# Fitting a helical minibinder to a clostridial MoaD/ThiS protein

A binder that covers nonpolar side chains often has to cover their charged neighbours too, and those neighbours give up water reluctantly. This was the problem posed by a MoaD/ThiS family protein from Clostridia, whose strands and loops presented aromatic and aliphatic groups among lysine, arginine and aspartate. All structures and outcomes here were computed, so the binding effects are predictions rather than laboratory measurements.

Target sequence: MQRVWVKVLFWEVEEELRGGTWLTVPAGATLADLFHVMVGRYPRFAAAVEGNPRLVLAMVDGVVRPDLRYKLAPDVRVVFYPALAGG

Starting sequence of the 93-residue binder: SKEERKRVLESMLSIVRKIRKNLSGYDKEEKKEGFMAIMAIAGHVMNEPSPAAKAFFEMIFDHDDLEDMNEEEMIELLDILEKIIEEQLEKLQ

The two are predicted to dock like this:
């Protein structure tokens, strides 16, 4: 198991996701794995993103990772936010 | 293509400068839309580690709630993006 720090921007989600929180994920987890853990744990997040990973972009330690198969190192910081502009 | 990338970067730079110019007149919803544009532009240009990208990211994480970010902090984010875009444009010349 490893920890990642996660924060969500713009959507009306659980308060701890707006301020940021540590979540525990399996070692070797990807952004997609983290997304699905969050959908399963946070009903407001799940509703906001409609359970659909195509609705999010992720910034990992200051770098945008468009492919959610990106593997997370321990203790990285992740920001999820809307994938905007129909594109 | 190099020309297509240049045009995209110039368009984003124009948007960054427009937001900065008009920010003081924005209401709450306009500021939120401005911040969303900032993050969308970041998605196009923050594709590798750099000191500027780190500074941008630390500002995002320094706030417990995004609605607490004030005009001066948004201007700082815009300045960082402008620098990143300008550096990428210089590499294309």
């Amino acid at each position: 198991m490893q920890r990642v720090w996660v924060k969500v921007l713009f959507w009306e989600v659980e308060e701890e996701l707006r301020g940021g929180t540590w979540l525990t994920v399996p070692a070797g987890a990807t952004l997609a794995d983290l997304f699905h853990v969050m959908v399963g744990r946070y009903p407001r997040f799940a509703a906001a993103v409609e359970g659909n990973p195509r609705l999010v972009l992720a910034m990992v330690d200051g770098v945008v990772r468009p492919d959610l198969r990106y593997k997370l190192a321990p203790d990285v910081r992740v920001v999820f936010y809307p994938a905007l502009a129909g594109g | 293509s190099k020309e297509e990338r240049k045009r995209v970067l110039e368009s984003m730079l124009s948007i960054v400068r427009k937001i900065r110019k008009n920010l003081s007149g924005y209401d709450k919803e306009e500021k939120k839309e401005g911040f969303m544009a900032i993050m969308a532009i970041a998605g196009h240009v923050m594709n590798e580690p750099s000191p500027a990208a780190k500074a941008f990211f630390e500002m995002i994480f320094d706030h417990d709630d995004l609605e607490d970010m004030n005009e001066e902090e948004m201007i700082e984010l815009l300045d960082i993006l402008e620098k990143i875009i300008e550096e990428q444009l210089e590499k294309l010349q």

Every edit was made in the binder, and each variant was built on and compared with the incumbent, the best design up to that point.

## D64G

Binder Asp64, in the loop after helix 3, only grazed the target's Lys7, Arg18 and Gly19. With glycine there, the ranking hardly moved and the edit was left behind. Gly64 still brushed Lys7 and Arg18, while binder Ala40 picked up target Leu84. The carboxylate apparently contributed little despite the positive charges nearby.

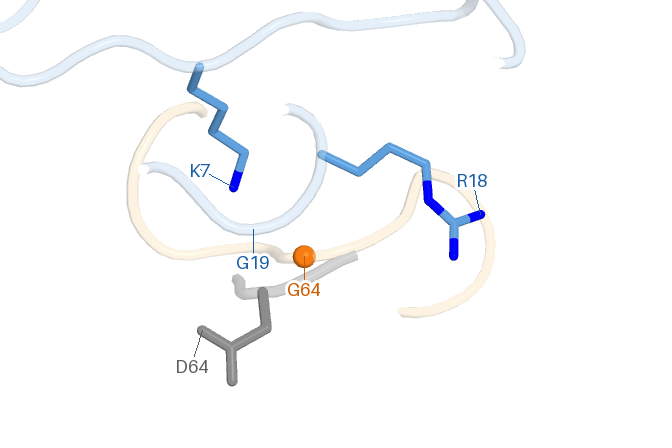
D64G beside target Lys7, Arg18 and Gly19, with the old side chain gray, the new one orange and target residues blue. Throughout, dashed lines are the polar contacts of just the one model drawn; the text goes by what most predictions agree on, which may be fewer bonds.

## M39L

Met39, in binder helix 2, lay against target Leu9, Phe10 and Tyr81 and made a backbone hydrogen bond with Tyr81. Leucine made the modelled interface deteriorate sharply. Only the packing on Tyr81 survived, suggesting that a shorter, branched chain could not span the patch as flexible methionine had.

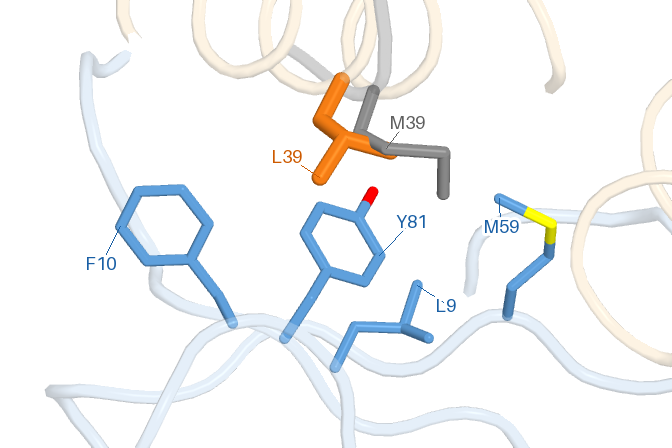
M39L with target Leu9, Phe10, Met59 and Tyr81.

## F57W

Phe57, in binder helix 3, nestled among target Met59, Asp61, Gly62, Arg77 and Val79. The tryptophan variant ranked far worse. Trp57 reached the same residues, but binder Met46 lost target Gly62, Ile60 lost target Leu9, and Glu58 lost its salt bridge to target Arg77. The larger ring probably displaced its neighbours.

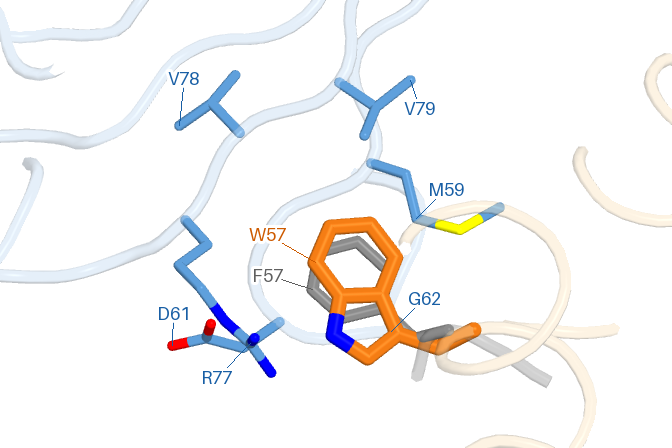
F57W among target Met59, Asp61, Gly62, Arg77 and Val79.

## E48Q + F57Y

Binder loop residue Glu48, which just brushed target Val63, became glutamine, while Phe57 gained a hydroxyl in its niche between target Met59 and Val79. A large deterioration of the modelled interface followed. Gln48 remained peripheral, and Tyr57 kept the old contacts except Val79. The hydroxyl may have fitted poorly, although neither edit was tested alone.

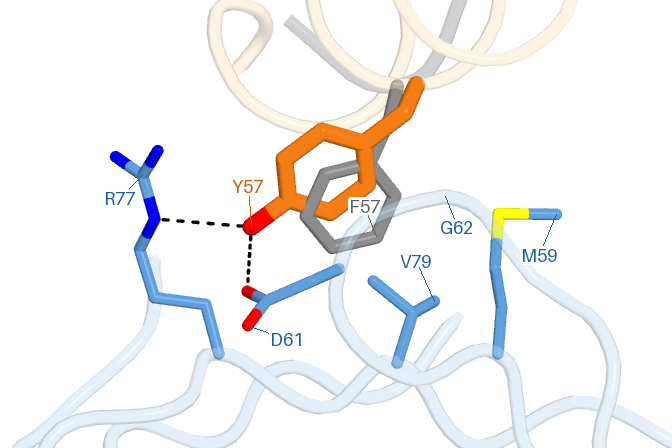
F57Y near target Met59, Asp61, Gly62, Arg77 and Val79.

## P49L

Pro49, in the binder loop preceding helix 3, rested on target Val63. Leucine ranked much worse, and the complex could not be modelled reliably. Since both residues are nonpolar, proline's compact shape or its restraint on the backbone was probably what mattered.

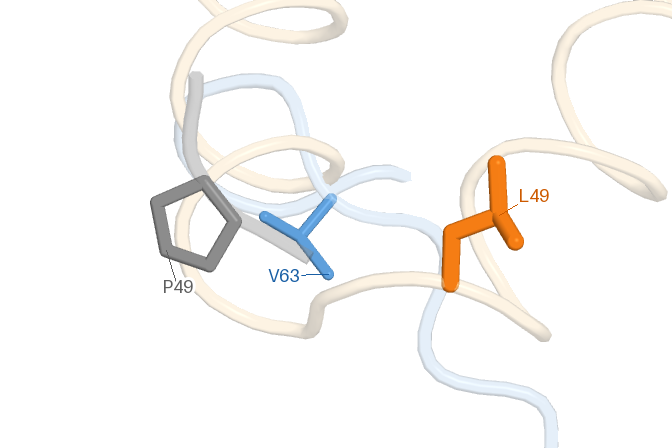
P49L, superimposed on the earlier design's pose, beside target Val63.

## F56E + E58D

In binder helix 3, Phe56 lightly touched target Met59 and Glu58 formed a salt bridge with target Arg77. Changing them to glutamate and aspartate sent the variant far down the ranking, with no dependable binding position. Putting a charge in place of a ring that may have supported the binder's fold was a plausible cause, but the edits were not separated.

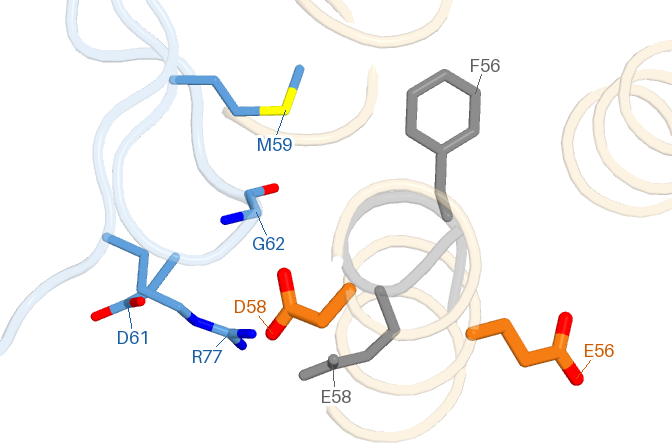
F56E + E58D, overlaid on the earlier design's pose, with target Met59, Asp61, Gly62 and Arg77.

## F57K

Lysine replaced the binder ring that lay across target Met59, Asp61, Gly62, Arg77 and Val79. The modelled interface deteriorated severely, leaving the binder's placement uncertain. Although target Asp61 offered an opposite charge, an ammonium group was probably costly to bury beside Arg77 and Val79.

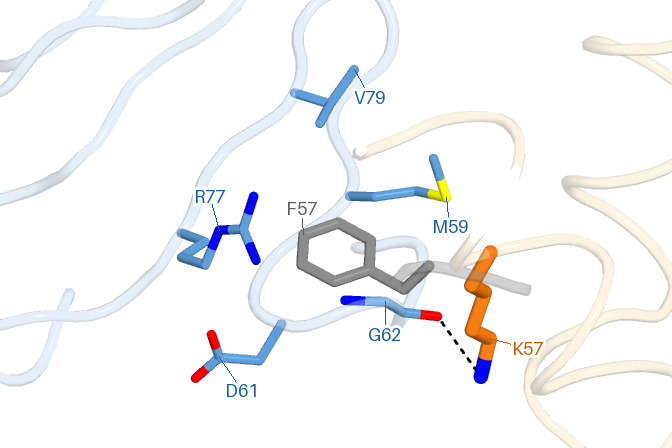
F57K with target Met59, Asp61, Gly62, Arg77 and Val79.

## M39Q

Glutamine, similar in length to methionine, was tried at binder position 39, against target Leu9, Phe10 and Tyr81. It ranked far worse and yielded no trustworthy complex. Taken with the leucine result, this suggested that the patch needed both reach and a nonpolar tip.

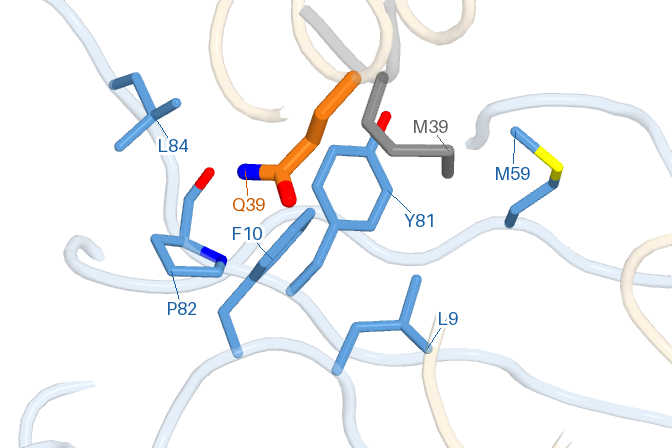
M39Q, placed on the earlier design's pose, near target Leu9, Phe10, Met59 and Tyr81.

## A53F

Ala53, in binder helix 3, made glancing contact with target Gly62. With phenylalanine the modelled interface deteriorated greatly, and no clear arrangement of the partners emerged. The helix probably passed too close to the target's loop to admit a ring.

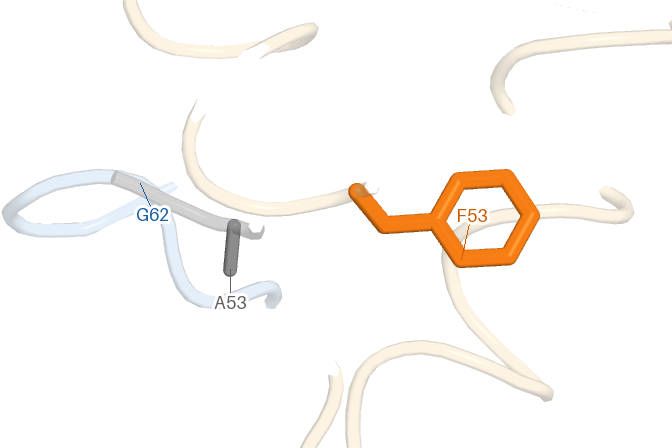
A53F next to target Gly62.

## E58Q

This edit removed the charge from binder Glu58, the salt-bridge partner of target Arg77. The variant ranked level with the incumbent and was not kept. Gln58 only skimmed Arg77, and binder Asp64 gained a backbone hydrogen bond with target Lys7. The ion pair seemed dispensable, as is common where water competes for both charges.

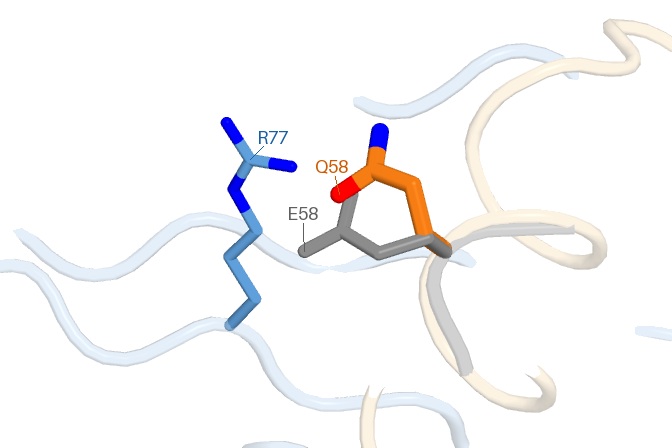
E58Q beside target Arg77.

## M46P

Met46, in the binder loop after helix 2, leaned on target Met59 and Gly62 and shared a backbone-to-backbone hydrogen bond with target Val64. Proline ranked far worse, with no convincing model of the complex. Its ring lacks methionine's reach, restricts the backbone and removes the amide hydrogen, any of which could have disrupted this attachment.

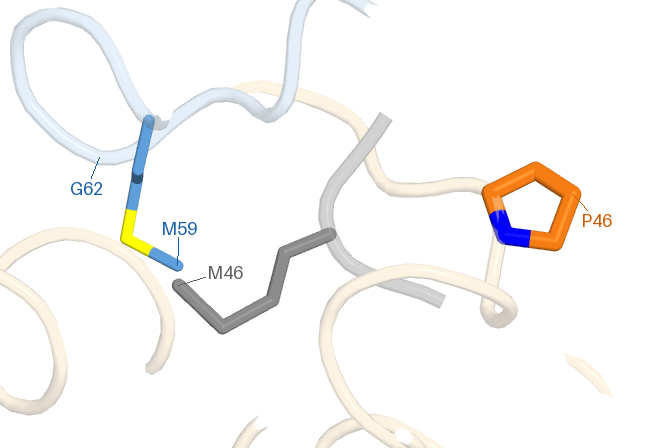
M46P, set onto the earlier design's pose, with target Met59 and Gly62.

## K54M

Lys54, in binder helix 3, had no persistent contact with the target. When it became methionine, the modelled interface improved, and this variant became the incumbent. Met54 packed against target Asp61. An uncharged chain could presumably settle on that loop more readily than a strongly hydrated lysine, even though the target residue was acidic.

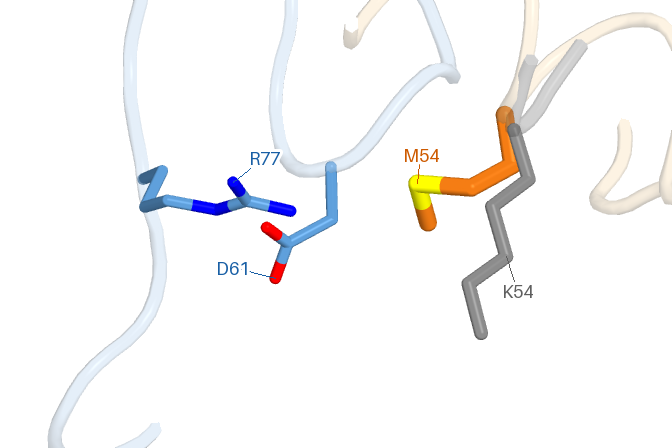
K54M near target Asp61 and Arg77.

## K32R

Binder Lys32, in helix 2, likewise lacked a regular partner on the target. Arginine left the ranking essentially unchanged, so lysine stayed. Arg32 did donate a hydrogen bond to the backbone of target Phe10, but this may merely have replaced a bond to water.

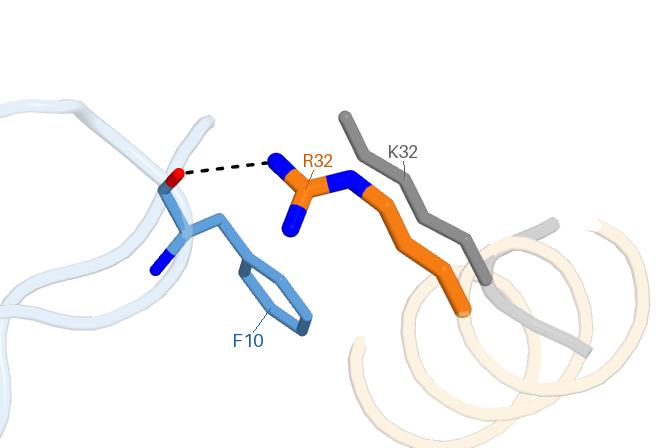
K32R beside target Phe10.

## L66I

In the incumbent, binder loop residue Leu66 rested against target Phe10. Isoleucine ranked about the same and was not adopted. It packed on target Leu9 instead, apparently trading one nonpolar contact for a comparable one.

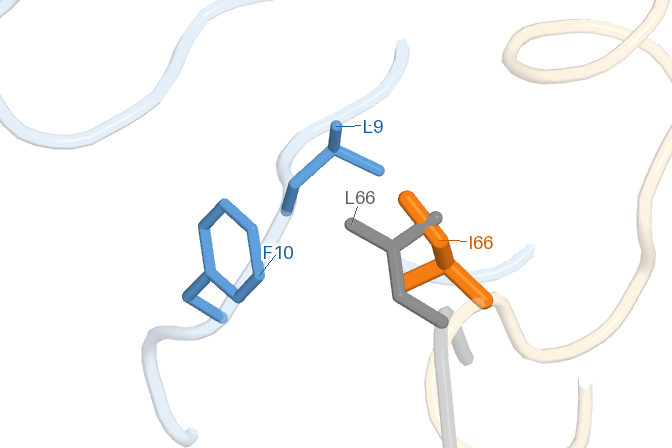
L66I with target Leu9 and Phe10.

## K21S + F61A

Lys21, in binder helix 1, had no lasting target contact. Binder Phe61, in helix 3, covered target Trp5, Lys7, Arg77 and Val79 and made a backbone hydrogen bond with Lys7. Shortening them to serine and alanine gave a variant that ranked better and took over as the incumbent.

Ser21 stayed clear of the target, while Ala61 retained Trp5 and the hydrogen bond. Binder Ile60 now reached target Val79, although binder Asp65 lost a salt bridge with target Arg18. Removing the ring may have let the helix seat more comfortably, but this comparison alone could not divide the credit.

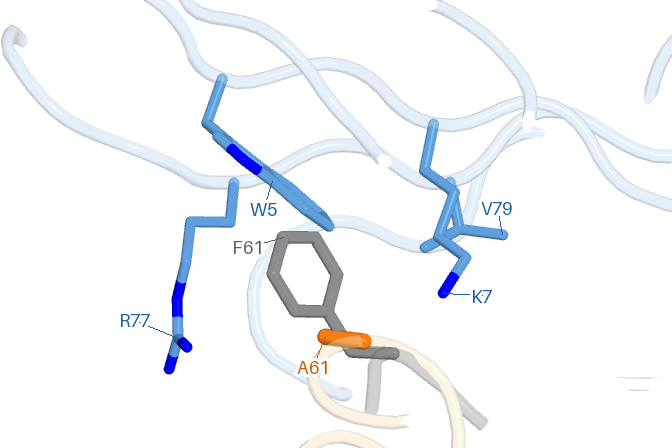
F61A among target Trp5, Lys7, Arg77 and Val79.

## M39L

Leucine was tried in the new incumbent, where binder Met39 still joined target Leu9, Phe10 and Tyr81. The modelled interface deteriorated, though less drastically than before. Leu39 held Phe10 and Tyr81, and binder Met36 gained target Leu84, but the Leu9 contact and the hydrogen bond with Tyr81 were again missing. Methionine's reach remained the likely advantage.

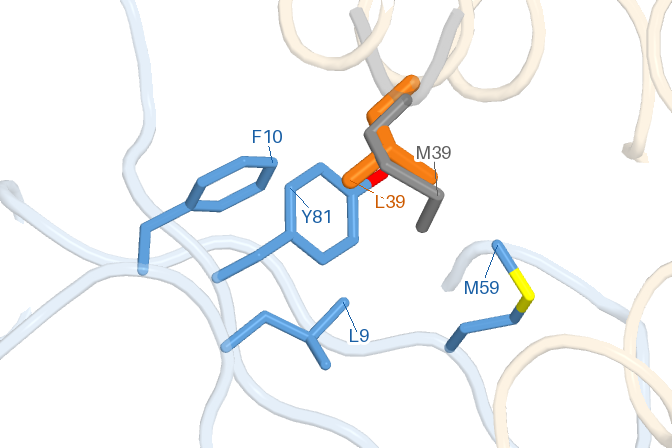
M39L against target Leu9, Phe10, Met59 and Tyr81.

## A61F

Binder Ala61, which touched target Trp5 and hydrogen-bonded to Lys7 through its backbone, was returned to phenylalanine with Ser21 left in place. This ranked worse, so alanine remained. The ring recovered its broad coverage, but binder Ile60 lost both its packing on target Val79 and its backbone hydrogen bond with Lys7. The reversal isolated a benefit of alanine, probably from leaving room for its neighbour.

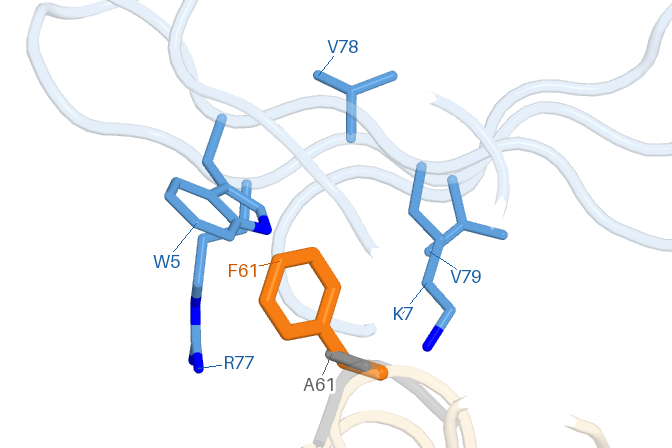
A61F with target Trp5, Lys7, Arg77 and Val79.

## F57Q + E58D

Binder Phe57, seated between target Met59, Val79 and the Asp61–Gly62 loop, became glutamine, and Glu58, paired with target Arg77, became aspartate. The modelled interface held roughly steady, and the incumbent stood.

Gln57 kept most of the ring's packing and hydrogen-bonded to the backbones of target Asp61, Gly62 and Arg77, while Asp58 made no sustained contact. Elsewhere, gains such as binder Asp65 pairing with target Arg18 came with losses, including the backbone bonds from binder Ile60 and Ala61 to target Lys7. A neutral amide with suitable partners could apparently stand in for the ring, at least alongside Asp58 in this incumbent.

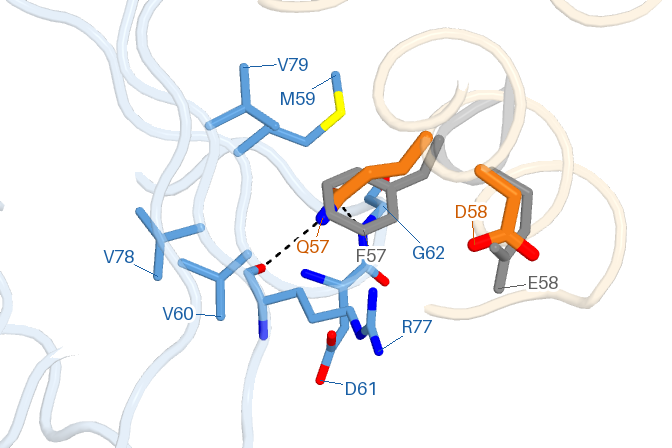
F57Q + E58D near target Met59, Asp61, Gly62, Arg77 and Val79.

## K32R

Binder Lys32, still without a stable target contact, was again changed to arginine. The variant ranked neither better nor worse to any real degree and was set aside. Arg32 packed on target Phe10 and bonded to its backbone, and binder Asp65 paired with target Arg18. The contacts did not explain the absence of a gain.

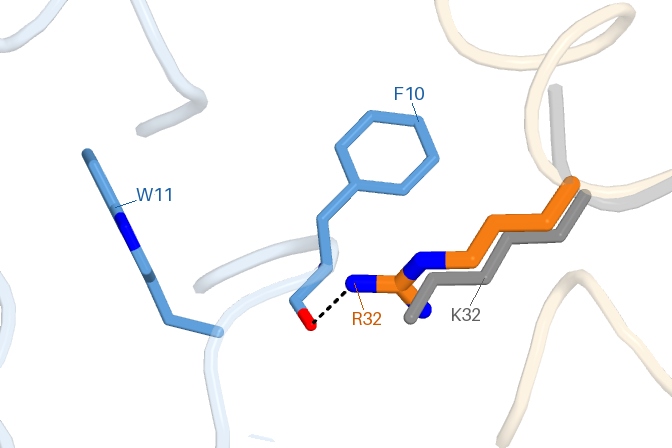
K32R beside target Phe10 and Trp11.

## The resulting design

The best design carried K21S + K54M + F61A. It ranked far better than the starting sequence, and its interface was predicted with confidence.

Final sequence: SKEERKRVLESMLSIVRKIRSNLSGYDKEEKKEGFMAIMAIAGHVMNEPSPAAMAFFEMIADHDDLEDMNEEEMIELLDILEKIIEEQLEKLQ

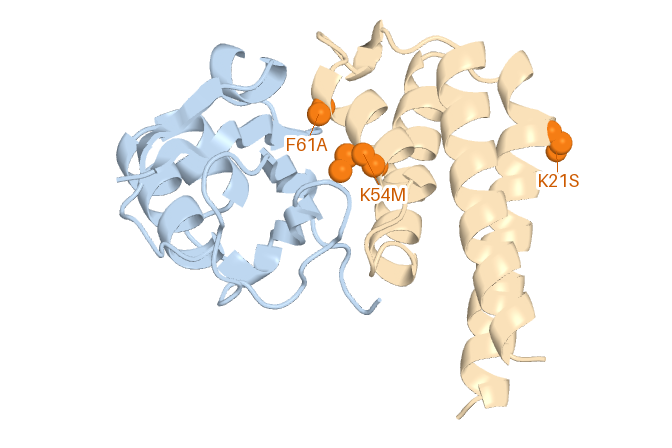
The whole final complex, with the target pale blue, the binder pale orange and side chains that differ from the start as orange spheres.

## What the target asked of a binder

The predictions favored nonpolar cover for target Leu9, Phe10 and Tyr81, centred on the long, unbranched binder Met39 and flanked by Phe35 and Met36. They also favored keeping binder Met46, with its backbone bond to target Val64, and Pro49 against target Val63.

Along binder helix 3, the models preferred a small residue at 53, methionine over lysine at 54, and phenylalanine at 57, where glutamine was a possible alternative when paired with Asp58. Alanine at 61 suited target Trp5 and let binder Ile60 reach target Val79 while both kept backbone bonds to Lys7.

The changes to avoid, by these predictions, were extra bulk at binder positions 53, 57 and 61, lysine at 57, branching or polarity at 39, proline at 46, leucine at 49 and probably an acid at 56. Polar contacts from binder positions 32, 58 and 64 made little predicted difference, and a close fit counted for more than added contacts.